User: I'd like to understand the surface of the target that this binder covers, and what improves a design against it. The target is FliE, a flagellar hook-basal body complex protein, and the binder is an 88-residue minibinder.
Target: MRIDAAALTSLEPVGPQPAKQNSSTSFGDLLANALGETNRLVHRADDLATRFAAGEPLDVHQVTIAMQEASTALALTLQVRNKLVEAYQEIMRITM
Starting binder: SKEDELKKLVEAVKELKSIAKKFAKALESFEEIVMAKSKKSDDDDDDDDDDEEFLKKLIAQQKKILGEIKDEVDDIEDDIEKAIKKRD

This is the structural model for those sequences.
């Protein structure tokens, strides 16, 4: 399972071309935004699970969806980061 | 600069580890809650069995995904360490 550079731009929650002017910072910002979104989804999943345990009349499907969203975001973020590390390592070899 | 970009990537890996640990704790807590609600039910296996089985399958699926993430993060950390040591 692999994610292209076009998928990096699809992970960003902001408008279509806000960061083209700072391409090197753009990659770092995209990754930081993806990590922040993943962290939010993980906290939401934890919050829903805790409220469910406290006896709140939550639909169990809401908890399972939140868990699945959190794990999917984690997996996608990791795939993006792997691609960036590989690309960075190649740039370091060439420019050194 | 290239050193600044590498530092950002290292910090991102550490943050990803932290987020994965938070999710693992949340998943463990959810599993305990599911098992505790199972024990509160009557000895008869009525409505609770359907919900319990579904949740147990979901928890197992999420544990598998987290294990894969942990392995990949460990591999990335090893790759970064090797890249730093190869610099001579």
What does the surface look like?

Advisor: It is a helical, largely greasy surface. At one end lie target Y88, V85 and R81. The middle holds L35, V42, L74 and L78, and the far end holds F52, V60, V63 and M67. Polar spots sit among them: N39, H43, D46 and N82. The binder covers this with two helices, helix 1 doing most of the work. Every structure and every binding effect discussed here is a computer prediction, not a laboratory measurement.

User: Trial 1 makes three substitutions, A12S and F23L on helix 1 and I76S on helix 2. How does it fare?

Advisor: It is superior by the score, and by a wide margin, so all three are carried forward. S12 still touches target L31. F23 spans V42, M67, A70, S71 and L74, while L23 keeps only V42, A70 and S71; nearby L27 now reaches M67. I76 lies against R81 and N82, whereas S76 hydrogen-bonds to N82 and, through its backbone, to R81. A small polar side chain plausibly suits that polar spot better, but the trial cannot divide the credit.

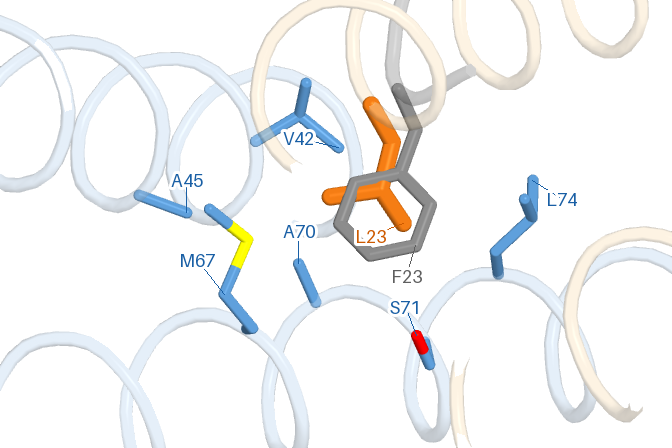
F23L on the binder, with the old side chain in gray, the new one in orange and target residues V42, A45, M67, A70, S71 and L74 in blue. Throughout, dashed lines are the polar contacts of just the one model drawn; the text follows the consensus of the predictions, so the two can differ.

User: Trial 2 combines V13G on helix 1 with D51E and Q62M on helix 2. Does the best design so far change?

Advisor: No, it stays, because the variant is neither a better nor a poorer predicted binder. V13 rests on target R81, which G13 hardly reaches. D51 has no lasting contact, and E51 only grazes V60 and H61. Q62 gives up its hydrogen bond to Q68, while M62 lies against M67, Q68 and S71. Greasy contact may offset the lost bond, though with three substitutions that remains a guess.

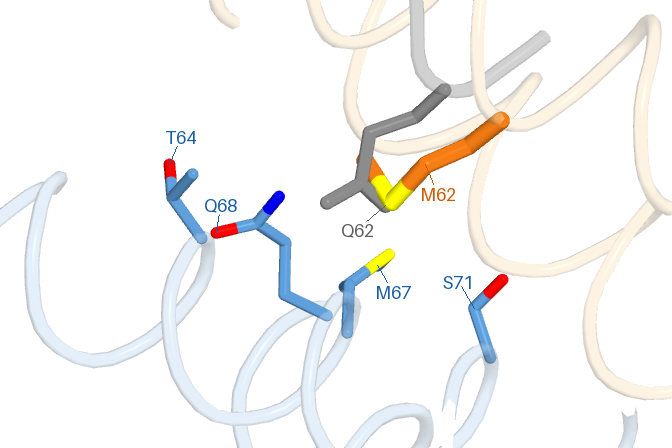
Q62M on the binder, beside target residues T64, M67, Q68 and S71.

User: Trial 3 has V13I and F30G on helix 1 and L55Q on helix 2. What happens?

Advisor: The variant is expected to be a much weaker binder and is dropped. Before the change, V13 touches target R81, F30 sits among F52, V60, V63 and M67, and L55 meets V60. Afterwards the prediction settles on no reliable pose, so the new contacts can't be read. Glycine has no side chain to fill F30's greasy site, which may contribute, but the three substitutions can't be separated.

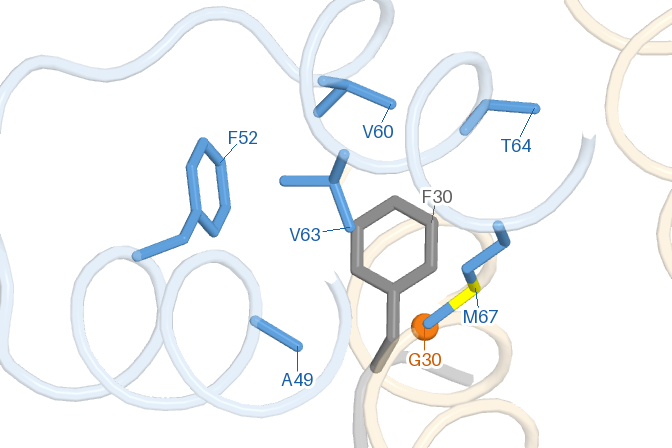
F30G on the binder, beside target residues A49, F52, V60, V63, T64 and M67.

User: Trial 4 tries K22R and L23I, neighbors on helix 1, with L55K on helix 2. Is that any different?

Advisor: By the score it is far inferior, and the best design so far stands. There, K22 hydrogen-bonds to target N39 and H43, L23 covers V42, A70 and S71, and L55 touches V60. The variant has no trustworthy pose to compare. Putting a charged lysine where L55 meets greasy V60 is a possible cost, but nothing here isolates it.

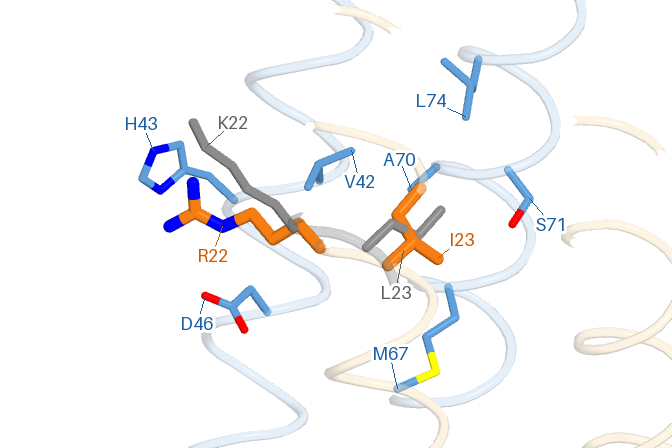
K22R and L23I on the binder, beside target residues V42, H43, D46, M67, A70, S71 and L74.

User: Trial 5 is a single substitution on helix 2, I69Y. What does the larger side chain do?

Advisor: It makes a far poorer predicted binder, so I69 stays. I69 nestles against target L74 and A75. With Y69, no dependable pose emerges. Tyrosine is bulkier and carries a polar group, so it may not fit this greasy spot, and here no other substitution shares the blame.

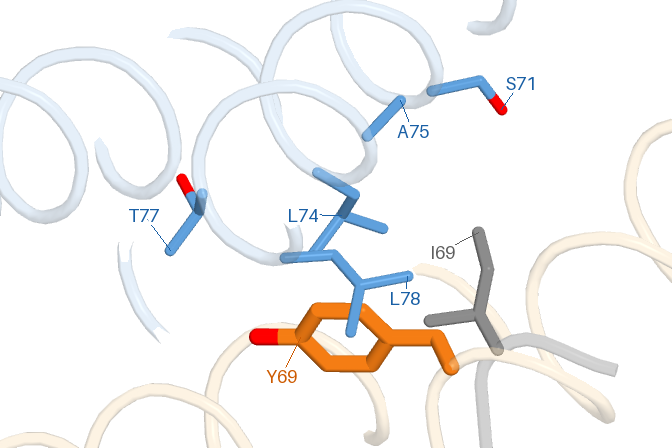
I69Y on the binder, beside target residues S71, L74, A75, T77 and L78.

User: Trial 6 is also a single one: L9S, near the start of helix 1. And the result?

Advisor: The variant is inferior by the score, a clear step down though not among the largest, and L9 is kept. L9 covers target L84, V85 and Y88 while its backbone hydrogen-bonds to R81. S9 keeps that backbone bond and adds one from its side chain to R81, but leaves all three greasy neighbors. The likely reading is that a small polar group can't replace leucine's greasy contact.

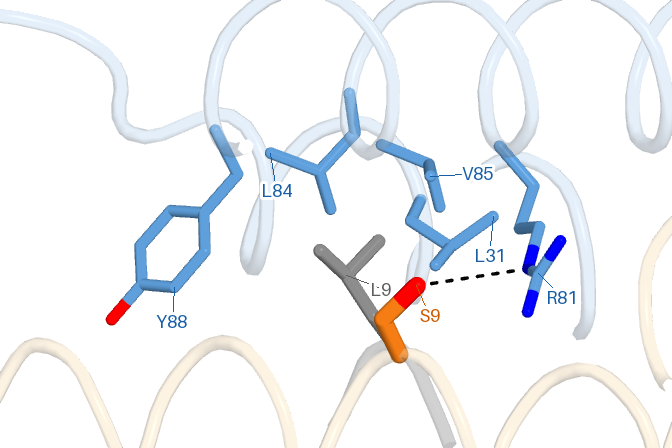
L9S on the binder, beside target residues L31, R81, L84, V85 and Y88.

User: Trial 7 places V10A, L16S and F30M together on helix 1. How does that come out?

Advisor: Much weaker binding is predicted, and none of the three is adopted. V10 merely brushes target R81. L16 is far busier, against L35, T77, L78 and R81, and F30 fills its place among F52, V60, V63 and M67. The variant's pose is too uncertain to show what replaces these contacts. Losing L16's greasy bulk to serine may matter, but the effect is shared.

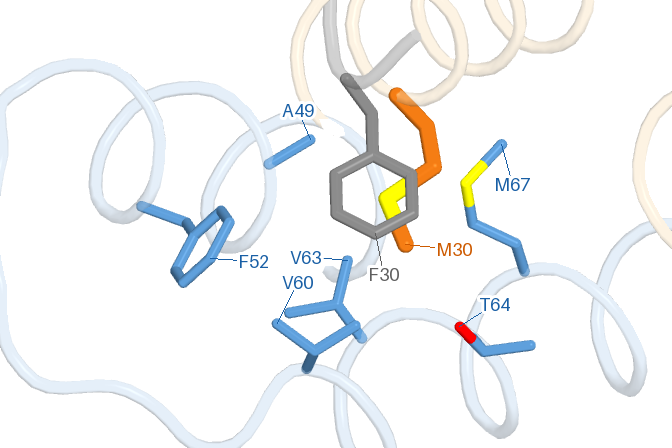
F30M on the binder, beside target residues A49, F52, V60, V63, T64 and M67.

User: Trial 8 swaps a charge near the start of helix 1: E5K. Does the sign matter?

Advisor: It seems to, since the variant is a far poorer predicted binder and E5 remains. In the best design so far, E5's side chain hydrogen-bonds to the backbone of target G28. K5 loses that bond and only skims Y88. Reversing the charge probably disfavors the old contact, although one lost bond doesn't fully explain so large a drop.

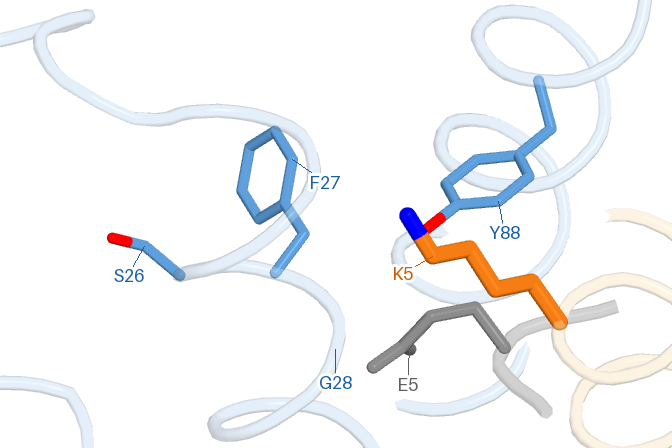
E5K on the binder, beside target residues S26, F27, G28 and Y88.

User: Trial 9 joins L9Q and K22H on helix 1 with D51N on helix 2. What is the verdict?

Advisor: The trio is far inferior by the score, so nothing changes in the best design. Q9 only grazes target R81, L84 and V85, losing L9's backbone bond to R81 and its contact with Y88. H22 trades hydrogen bonds to N39 and H43 for one to D46, and also touches V42 and H43. Neither D51 nor N51 holds any contact. Polar Q9 in a greasy patch is a plausible weakness, but the blame is shared.

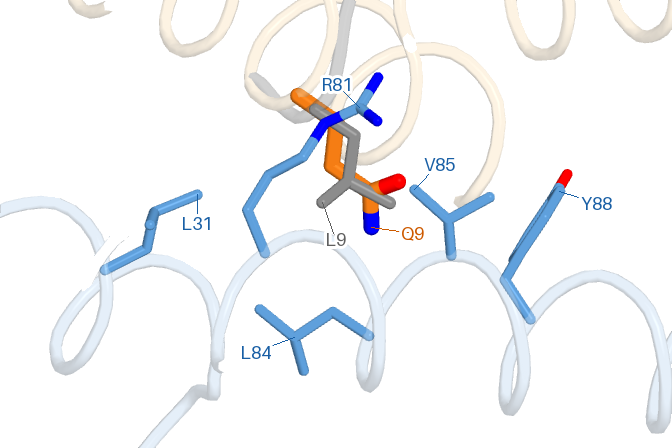
L9Q on the binder, beside target residues L31, R81, L84, V85 and Y88.

User: Trial 10 trims three greasy side chains of helix 1: I19V, L23V and I33V. Can the interface spare the bulk?

Advisor: Apparently not all at once: the variant is expected to bind far more weakly and is set aside. I19 touches target N39 and V42, L23 covers V42, A70 and S71, and I33 meets F52 and A53. No convincing pose survives the change. Valine is greasy but smaller, so lost contact is a reasonable suspicion, with no way to tell at which position.

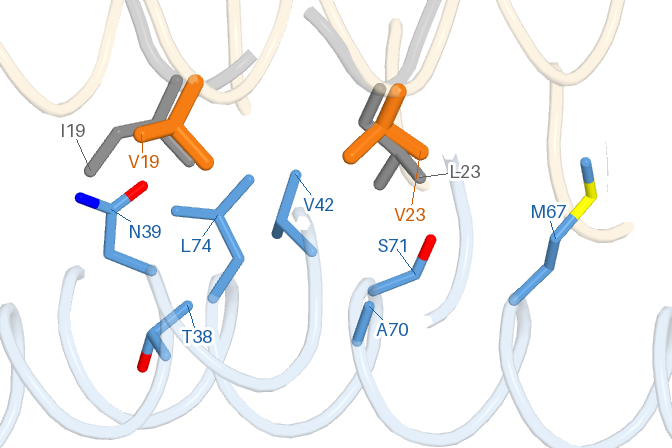
I19V and L23V on the binder, beside target residues T38, N39, V42, M67, A70, S71 and L74.

User: Trial 11 changes only F30, to leucine: F30L. Is another greasy side chain enough?

Advisor: No, it is a much poorer predicted binder, and F30 stays. L30 still touches target F52, V63 and M67 but loses V60. Elsewhere, S76 loses its backbone bond to R81. Leucine is smaller and not aromatic, which may be why it falls short, yet the visible changes are modest beside the size of the loss.

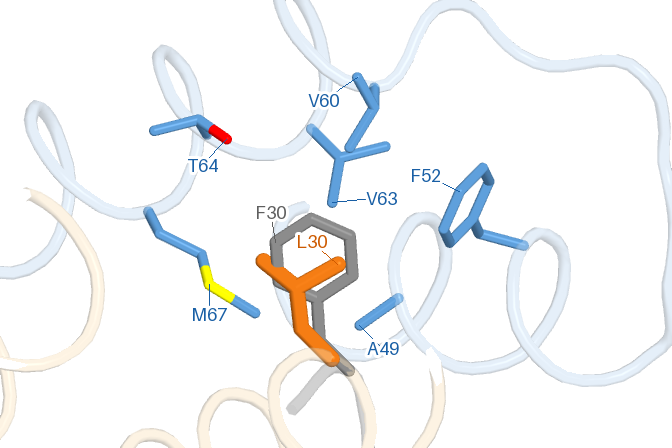
F30L on the binder, beside target residues A49, F52, V60, V63, T64 and M67.

User: Trial 12 sets F30L beside K37F, near the end of helix 1, and L55R on helix 2. Does the company help?

Advisor: It doesn't; the score puts the variant far below the best design so far, which is unchanged. K37 only grazes target F52, and L55 touches V60. The new pose is unreliable, so any contact from F37 or R55 is unknown. F30L alone is already predicted to be costly, and it probably contributes here.

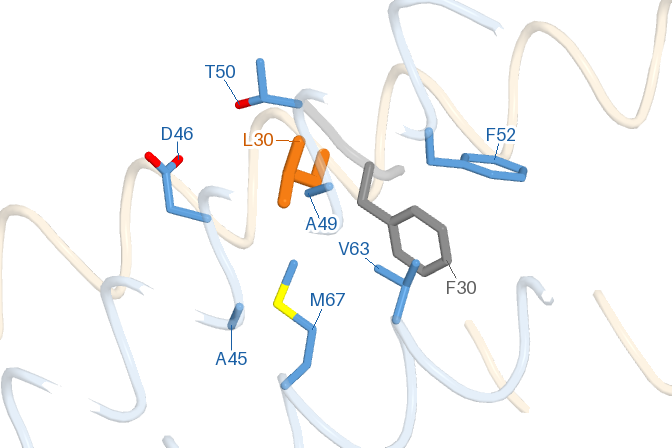
F30L on the binder, laid onto the earlier design's pose, beside target residues A45, D46, A49, T50, F52, V63 and M67.

User: Trial 13 puts polar side chains at two helix 1 positions, L9D and F30S, and a greasy one on helix 2, E72L. What then?

Advisor: The prediction is for much weaker binding, and all three are rejected. L9 and F30 hold the greasy patches at opposite ends of the target surface, while E72 lies against L78. No pose is firm enough to show their replacements at work. Charged D9 and small, polar S30 look ill-suited to greasy surroundings, but their shares can't be split.

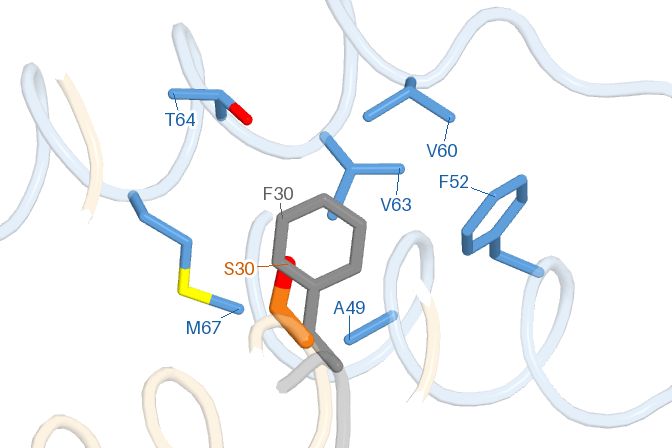
F30S on the binder, beside target residues A49, F52, V60, V63, T64 and M67.

User: Trial 14 tests K22R on its own. How does arginine do there?

Advisor: It is a better predicted binder, by a clear margin, and R22 joins the best design so far. K22 hydrogen-bonds to target N39 and H43. R22 gives up N39, keeps a bond to H43, touches V42 and forms a salt bridge with D46. That pairing of opposite charges is the likely gain. It also suggests that trial 4, which included K22R, suffers from its other substitutions.

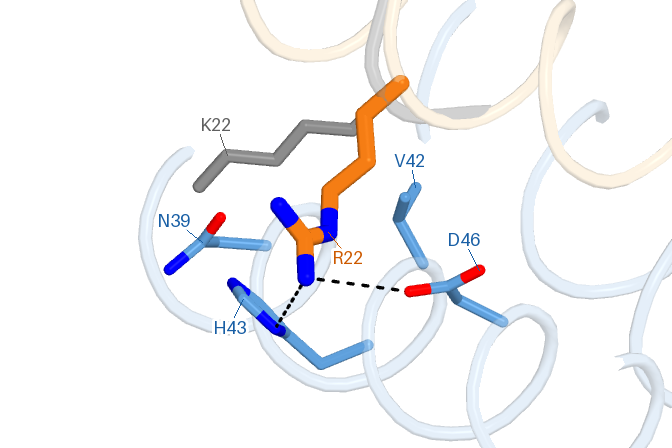
K22R on the binder, beside target residues N39, V42, H43 and D46.

User: Trial 15 brings K2I, I19L and S29T, all on helix 1. Where does that lead?

Advisor: To a design expected to be a stronger binder, plainly so, and all three are kept. I2 loses K2's contact with target M92. L19 keeps N39 and V42, gains T38 and gives up L74, which L23 now touches. T29 just brushes A49 and A53, where S29 has no lasting contact. R22 lies closer against D46 but loses its bond to H43. Leucine's shape may suit position 19, but the gain belongs to the set.

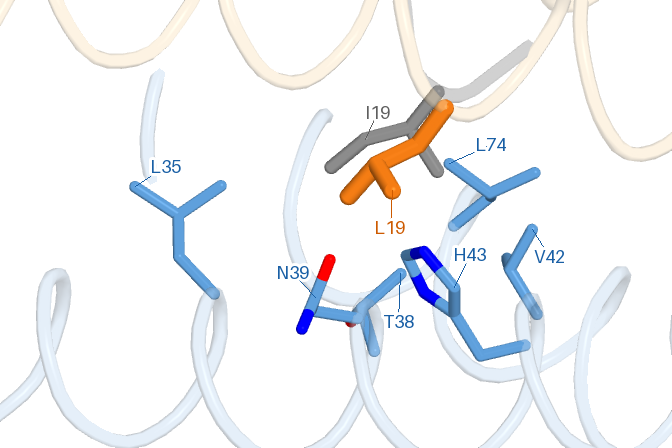
I19L on the binder, beside target residues L35, T38, N39, V42, H43 and L74.

User: Trial 16 pairs L27E and F30L on helix 1 with A83L on helix 2. Does the added leucine pay off?

Advisor: Not in this company: the variant is far inferior by the score and goes no further. L83 does gain target Y88, Q89 and M92, where A83 hardly touches M92. But E27 only skims M67, and L30 loses V60 and T64 while picking up M67. A charged side chain facing greasy M67 is a plausible cost, as is the loss of F30.

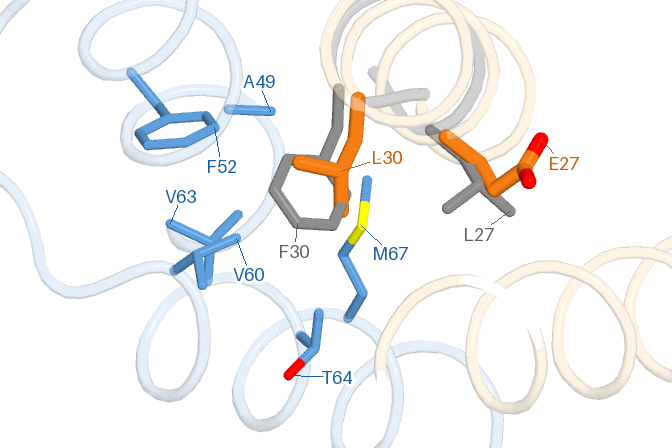
L27E and F30L on the binder, beside target residues A49, F52, V60, V63, T64 and M67.

User: Trial 17 uses L27E again, with E5G on helix 1 and R87A near the end of helix 2. What comes of it?

Advisor: A far poorer predicted binder, so the best design so far holds. G5 barely meets target Y88, which E5 touches properly. E27 still lies against M67, and A87 skims M96, where R87 has no lasting partner. Glycine's missing side chain and a charge beside M67 may both hurt, but the contacts don't settle which matters more.

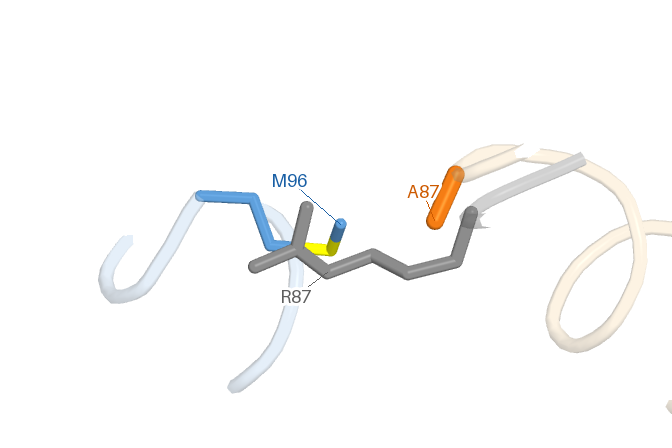
R87A on the binder, beside target residue M96.

User: Trial 18 is a small change on helix 2, V73I. Does the extra bulk register?

Advisor: Hardly: the two designs are level by the score, and V73 is retained. Both V73 and I73 rest on target L78. I2 regains M92 and A20 touches L74, without a predicted benefit. The two side chains are similarly greasy, which fits the even result.

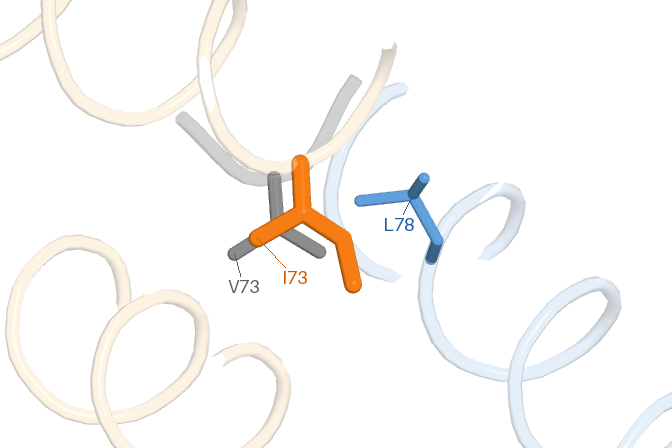
V73I on the binder, beside target residue L78.

User: Trial 19 alters three helix 1 positions: L6F, A26G and I33Y. How does the variant compare?

Advisor: Much weaker binding is expected, and the substitutions are discarded. F6 still touches target Y88, and Y33 still meets F52 and A53. G26 only grazes D46, A49 and M67, whereas A26 sits firmly on D46. Q62 also swaps its bond to the T64 backbone for one to S71. These contacts don't account for so large a loss.

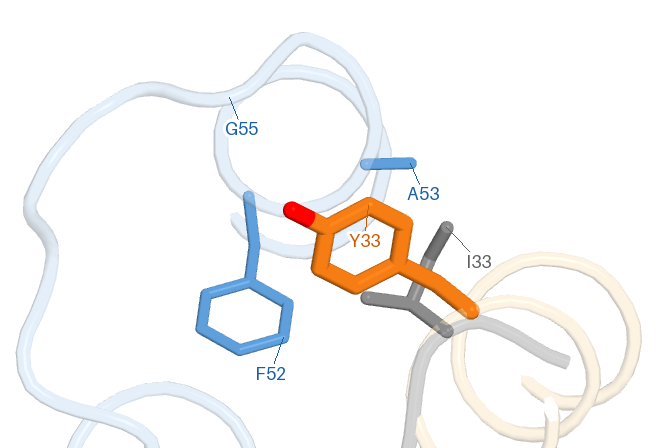
I33Y on the binder, beside target residues F52, A53 and G55.

User: Which design stands best overall, and what does it teach?

Advisor: The design from trial 15 does, and it is far superior to the start by the score. It carries K2I, A12S, I19L, K22R, F23L, S29T and I76S.
Best design: SIEDELKKLVESVKELKSLAKRLAKALETFEEIVMAKSKKSDDDDDDDDDDEEFLKKLIAQQKKILGEIKDEVDDSEDDIEKAIKKRD

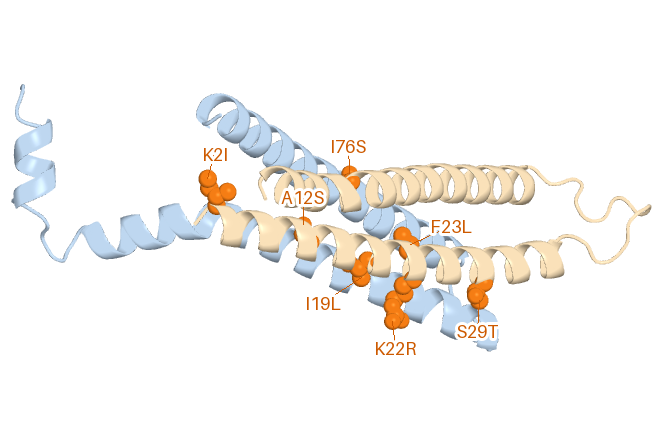
The whole complex, with the target in pale blue, the binder in pale orange and the side chains that differ from the start as orange spheres.

User: So what does this target want from a binder?

Advisor: The predictions favor a greasy helix 1 with a few well-placed polar groups. F30 is the clearest anchor, set among target F52, V60, V63 and T64: every replacement tried loses heavily, and leucine does so even alone. L9 should stay greasy against L84, V85 and Y88, since serine alone is worse. On helix 2, I69 suits L74 and A75, and tyrosine there is strongly disfavored.

Charge matters at two places. Position 22 favors arginine, near D46, and position 5 favors glutamate over lysine. At position 76, serine beside N82 belongs to a winning set, as do leucines at 19 and 23, so their separate merits stay open.

Other lessons are more tentative. Keeping L16, L27, I33 and L55 greasy is prudent, because the polar or resized versions appear only in losing combinations. Position 73 accepts valine or isoleucine equally. Above all, avoid shrinking F30, putting polar groups at position 9, or judging a substitution by contacts alone: several variants keep most of theirs and are still predicted to bind far more weakly.